Designing a minibinder against a hydrocarbon binding protein

The target is a hydrocarbon binding protein from Bacillaceae.

Target sequence: MSGYEQWKQTSISAFSDFLFRQELLPNLFGKETPFILYWAGKDLARKYPLATMDDVIAFFEHAGWGNLSLLEEKKDSCEFQLDGSLVAMRFDYSGECTFQLEAGFLAQQFEQQKGYVTEAFEQQKRRTKTVLFTVKWDRKDKS

Starting binder sequence: MSDEELLRILEALIRFLRRILKLIRSEEGGGGVSPRRRRRSERRVRRALRRLRRRWRRARRRIRRRRRRRR

All structures and binding effects here are computed predictions, and nothing comes from experimental measurement.

When V33N and A48Y are introduced into the starting binder, predicted binding is weakened. In the parent, meaning the best design so far, loop residue V33 rests on the target's Y38, W39 and E119, and A48 in helix 2 sits against target E32. The variant cannot be placed reliably, so its contacts are unknown. Asparagine may suit the aromatic patch poorly, or tyrosine may be too bulky. Neither is kept.

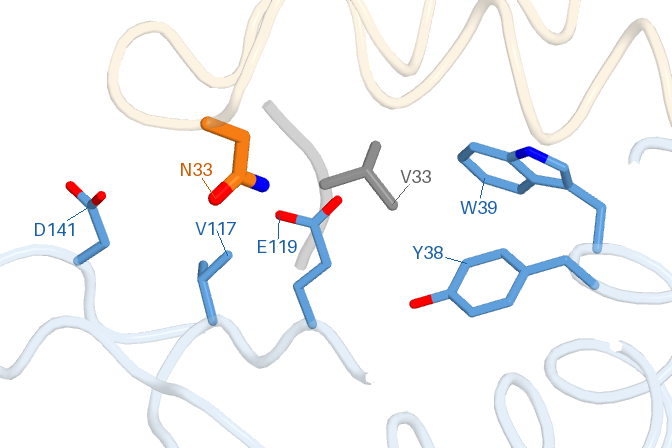
V33N overlaid on the parent's pose near target Y38, W39, V117, E119 and D141, with the old side chain gray, the new one orange and target residues blue. Throughout, dashed lines are the polar contacts of just the one model drawn; the discussion ignores those that don't recur across predictions.

L13K and R40I, applied to the same parent, yield a looser predicted binder and are dropped. L13 in helix 1 touches target L28, and R40 in helix 2 lies on target F35. The new binding position is uncertain. A charge beside a hydrophobic leucine is a plausible cost, but R40I could also contribute.

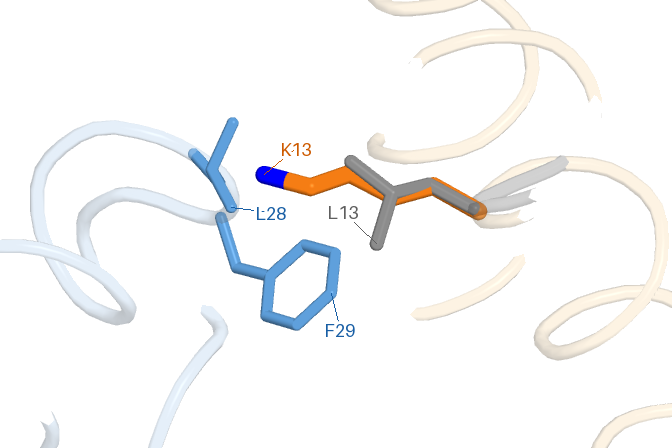
L13K overlaid on the parent's pose, with target L28 and F29.

For the I20Q, E28P and R55E variant, predicted affinity falls relative to the parent. I20 in helix 1 lies against target W39 and A40, whereas binder E28 has no lasting partner and R55 only grazes target N27 and L28. With no dependable model of the new complex, I suspect the loss of hydrophobic packing at position 20, though proline could also disturb the end of helix 1. None of the three is kept.

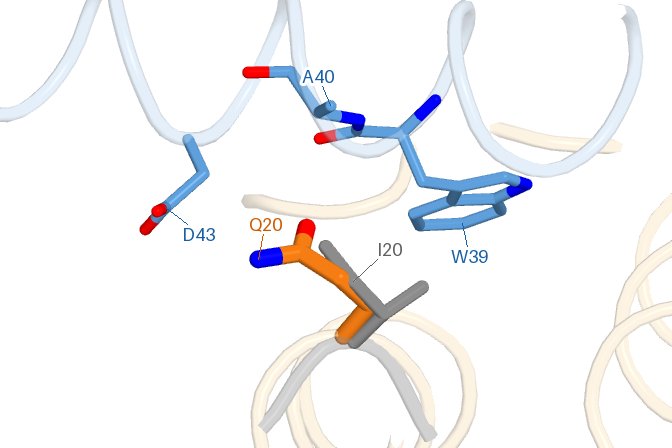
I20Q overlaid on the parent's pose, with target W39, A40 and D43.

When R19Q and R51Y go into the parent, modelled binding is weakened, and both are discarded. R19 in helix 1 forms a salt bridge with target D43, although it also sits near the positive target K47. R51 in helix 2 hydrogen bonds to the backbone of target F29. The variant's placement is unresolved, but glutamine cannot keep a salt bridge, and tyrosine may miss the backbone.

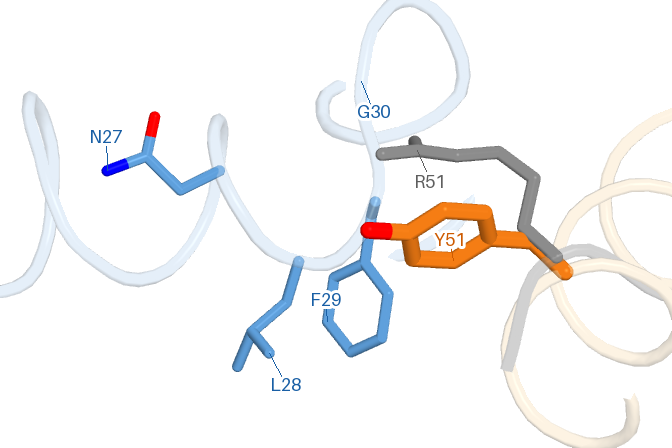
R51Y beside target N27, L28, F29 and G30.

R44F and R47F, applied together, yield a binder predicted to be looser, so neither carries forward. Both arginines are in helix 2 and lie against target E32, with R47 forming a salt bridge and R44 also touching target F35. No trustworthy placement emerges for the variant, but aromatic rings are probably poor substitutes for positive charges around a glutamate.

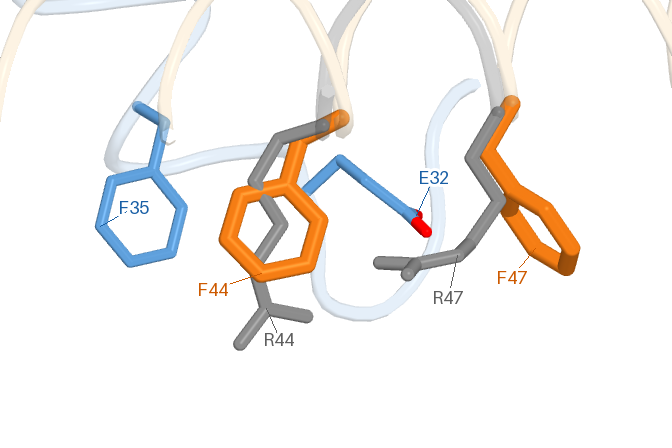
R44F and R47F beside target E32 and F35.

For the R51V variant, computed affinity falls, so the starting sequence remains the parent. Again the complex is uncertain. Valine's side chain cannot replace arginine's hydrogen bond to the target F29 backbone, which suggests that a long, flexible donor is useful here. That would also fit the design containing R51Y.

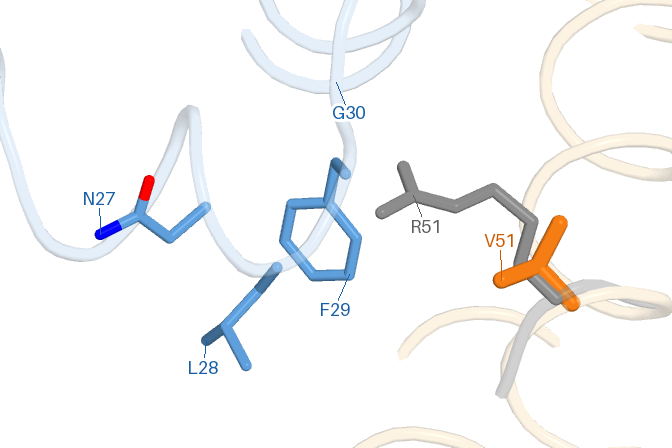
R51V beside target N27, L28, F29 and G30.

When L23I and R37S are introduced, predicted binding is essentially unchanged, and the parent stays. L23 in helix 1 touches target D43. R37 in helix 2 lies on target Y38, pairs with E119, and hydrogen bonds to Q100 and the A120 backbone. Serine could hardly do all that, so the contacts do not explain the tie, and the variant's own placement is uncertain.

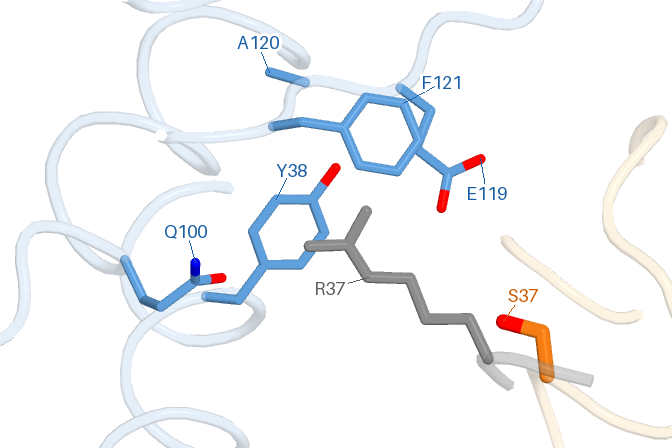
R37S overlaid on the parent's pose, with target Y38, Q100, E119, A120 and F121.

V33I, applied to this binder, yields a tighter predicted binder and becomes the parent. The loop valine touches target Y38, W39 and E119, yet isoleucine has no consistent partner. Instead the binder shifts, bringing its F16, I24 and E27 onto target A40, F35 and W39, respectively. Binder I20 leaves target A40, R37 leaves target Y38, and S34 loses its backbone hydrogen bond to target E119. The gain seems to come from reseating helix 1.

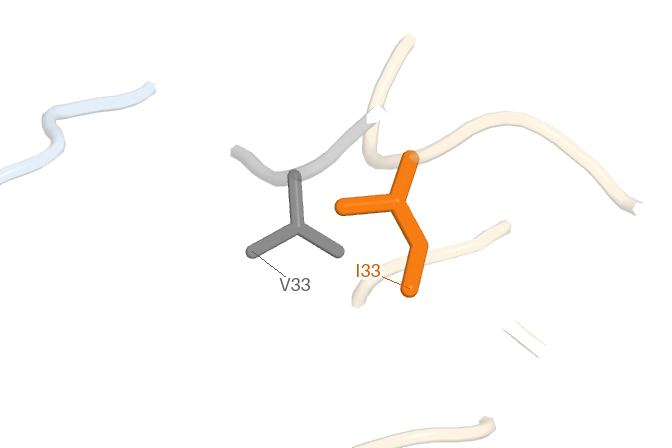
V33I with the old binder overlaid on the new pose and no target residue near enough to draw.

For the R18F, L23M and S26E variant, predicted affinity rises, and all three helix 1 substitutions carry forward. M23 keeps leucine's contacts with target W39 and D43 and also reaches K42. E26 forms a salt bridge with target R46 where serine had no partner, while position 18 stays off the interface. Binder V45 and A48 also settle onto target I36. The charge pair and methionine's reach are likely contributors, but neither is tested alone.

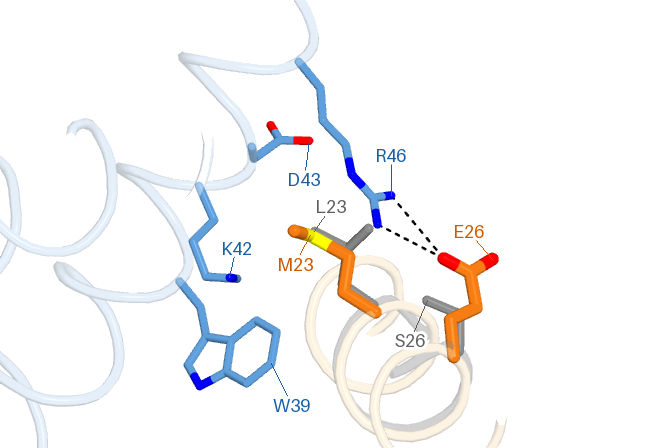
L23M and S26E beside target W39, K42, D43 and R46.

When R55H is introduced, modelled binding stays about the same, and the substitution is not kept. In helix 2, arginine hydrogen bonds to target N27. Histidine bonds to that residue's backbone and touches target L28, which binder R51 now also rests on. It looks like an even trade.

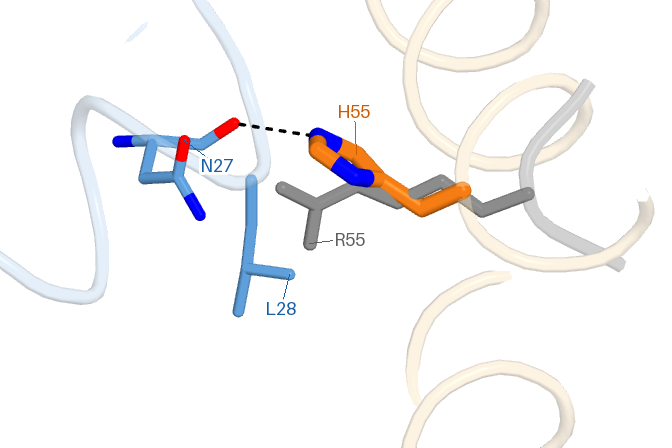
R55H beside target N27 and L28.

F16L and A48V, applied together, yield a far tighter predicted binder, which becomes the parent. In helix 2, A48 touches only target I36, whereas valine reaches F29, E32 and I36. In helix 1, position 16 moves from target A40 to D43. Binder L13 gains target F29 and R51 bonds to the target L28 backbone, while binder L17, M23 and V45 lose target F29, K42 and I36, respectively. Valine plausibly fills a mostly hydrophobic gap, though the credit belongs to the pair.

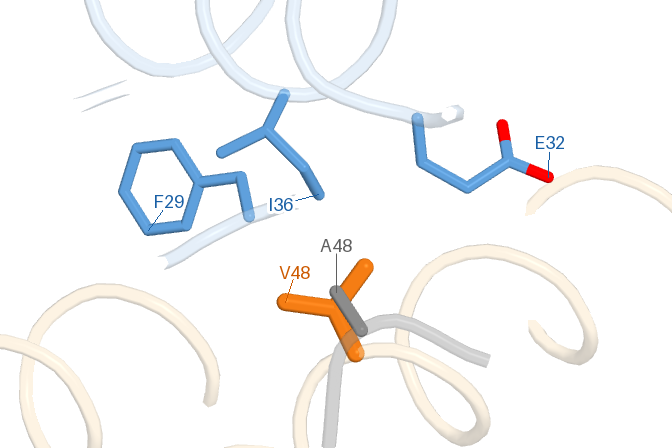
A48V beside target F29, E32 and I36.

For the R19E, R37Y and R47A variant, expected affinity falls, so the parent stands. The three arginines form salt bridges with target D43, E119 and E32, respectively. Afterwards E19 puts negative charge beside D43, Y37 only brushes target F35 and W39, and A47 has no stable contact. Binder R51 also loses its bond to the target L28 backbone. Some new packing appears elsewhere, apparently too little to replace the charge pairs.

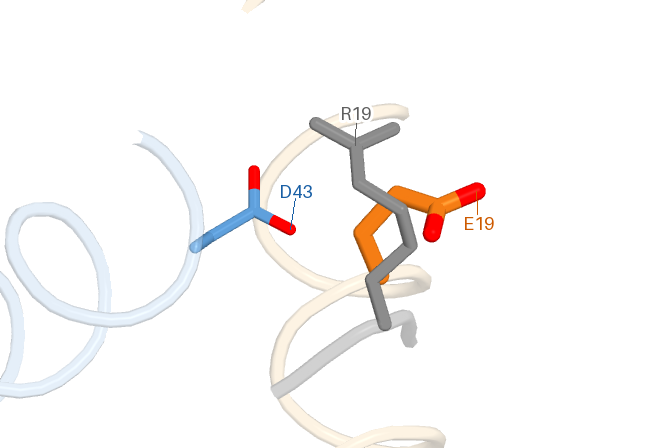
R19E beside target D43.

When L13H, E26N and E27L are introduced into helix 1, predicted binding is greatly weakened. In the parent, L13 rests on target F29, E26 pairs with target R46, and E27 sits near the like-charged target E111. The variant has no reliable placement. Losing a hydrophobic contact and a salt bridge may outweigh any relief from repulsion. The earlier design with L13K also puts a polar residue at position 13 and loses ground, though neither design isolates it.

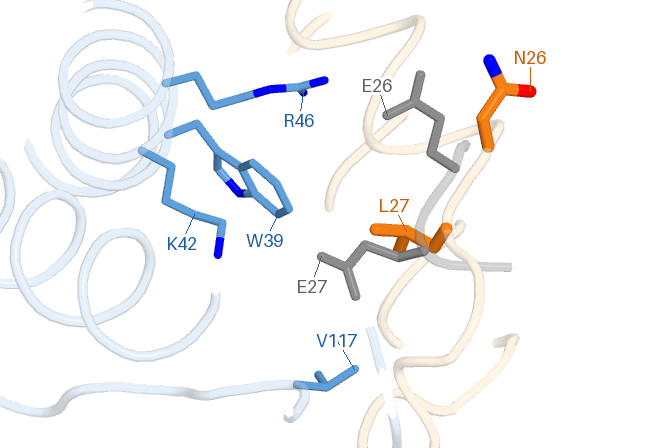
E27L and E26N overlaid on the parent's pose, with target W39, K42, R46 and V117.

V45A, applied to the unchanged parent, yields a looser binder in the prediction and is dropped. This helix 2 valine sits against target F35, while alanine only skims F35 and I36. The missing methyl groups probably leave the aromatic ring less well covered.

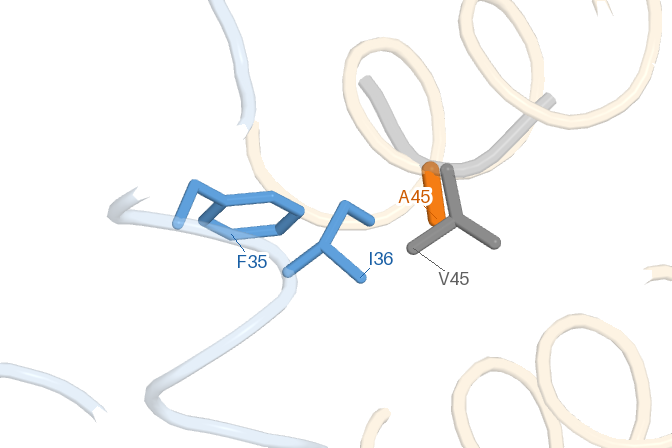
V45A beside target F35 and I36.

For the G32K and R58A variant, computed affinity rises, and both are kept. Loop residue G32 hardly reaches target V117 and D141, but lysine forms a salt bridge with target E111 and lies along V117 and S143. Binder L16 also gains target A40. Position 58 in helix 2 has no regular partner before or after, so lysine is the likelier cause, although R58A could act indirectly.

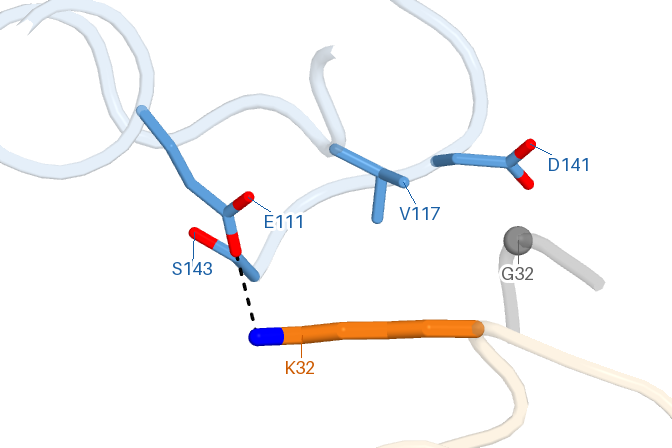
G32K beside target E111, V117, D141 and S143.

When R55K is introduced into this new parent, predicted binding is essentially unchanged, so arginine stays. A hydrogen bond to target N27 gives way to packing against target L28. As with histidine, this helix 2 position seems to accept different ways of meeting the same patch.

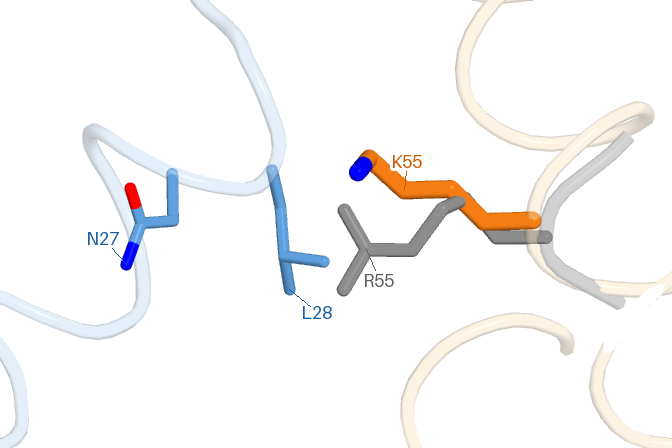
R55K beside target N27 and L28.

L16E, applied to the parent, yields an equivalent predicted binder and is not adopted. Leucine in helix 1 touches target A40 and D43, while glutamate stays against D43 despite their like charges. Binder M1, L13 and I20 gain contacts with target L24, L25 and A40, respectively, which may offset the repulsion.

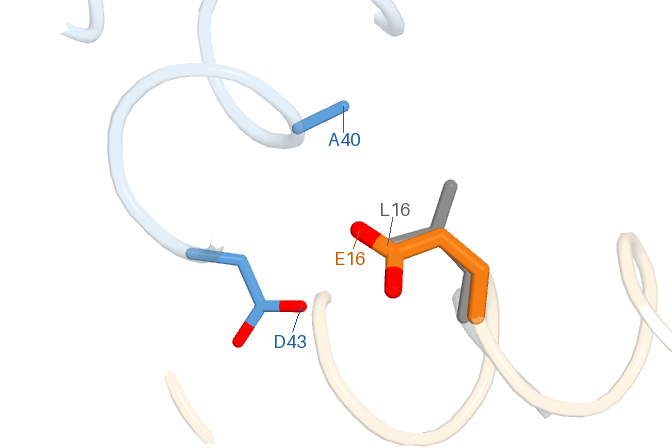
L16E beside target A40 and D43.

The best design overall carries F16L, R18F, L23M, S26E, G32K, V33I, A48V and R58A. It is predicted to bind far better than the start, and its interface is modelled with confidence.

Final sequence: MSDEELLRILEALIRLLFRILKMIREEEGGGKISPRRRRRSERRVRRVLRRLRRRWRAARRRIRRRRRRRR

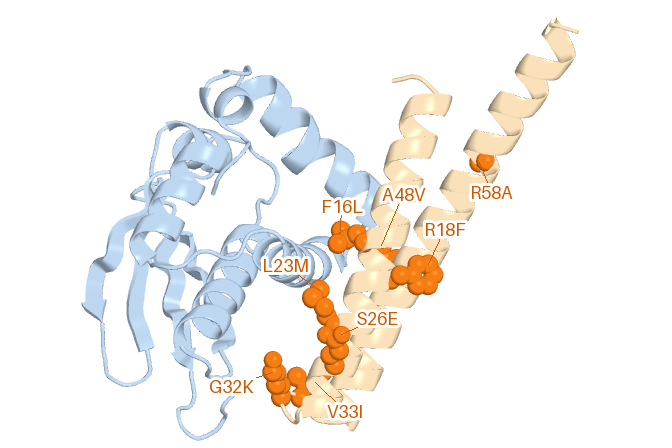
The final complex, with the target pale blue, the binder pale orange and side chains that differ from the start as orange spheres.

The predictions favor hydrophobic side chains over the target's F29, F35, I36, W39 and A40. The binder supplies L13, L16, L17, I20, M23 and I24 from helix 1 and V45 and V48 from helix 2. Valine is preferred over alanine at 45, and valine at 48 is part of the largest predicted gain. In the loop, isoleucine at 33 is favored, apparently for how it seats the binder.

Around that core, the predictions favor complementary charges: binder R19 with target D43, E26 with R46, E27 with K42, K32 with E111, R37 with E119, and R44 and R47 with E32. They also favor a long hydrogen bond donor at binder position 51, while 16 and 55 tolerate some change. They disfavor shrinking V45 or replacing R51 and, on the less certain evidence of combined substitutions, putting polar residues at 13 or 20 or removing the charges at 19, 26, 44 and 47.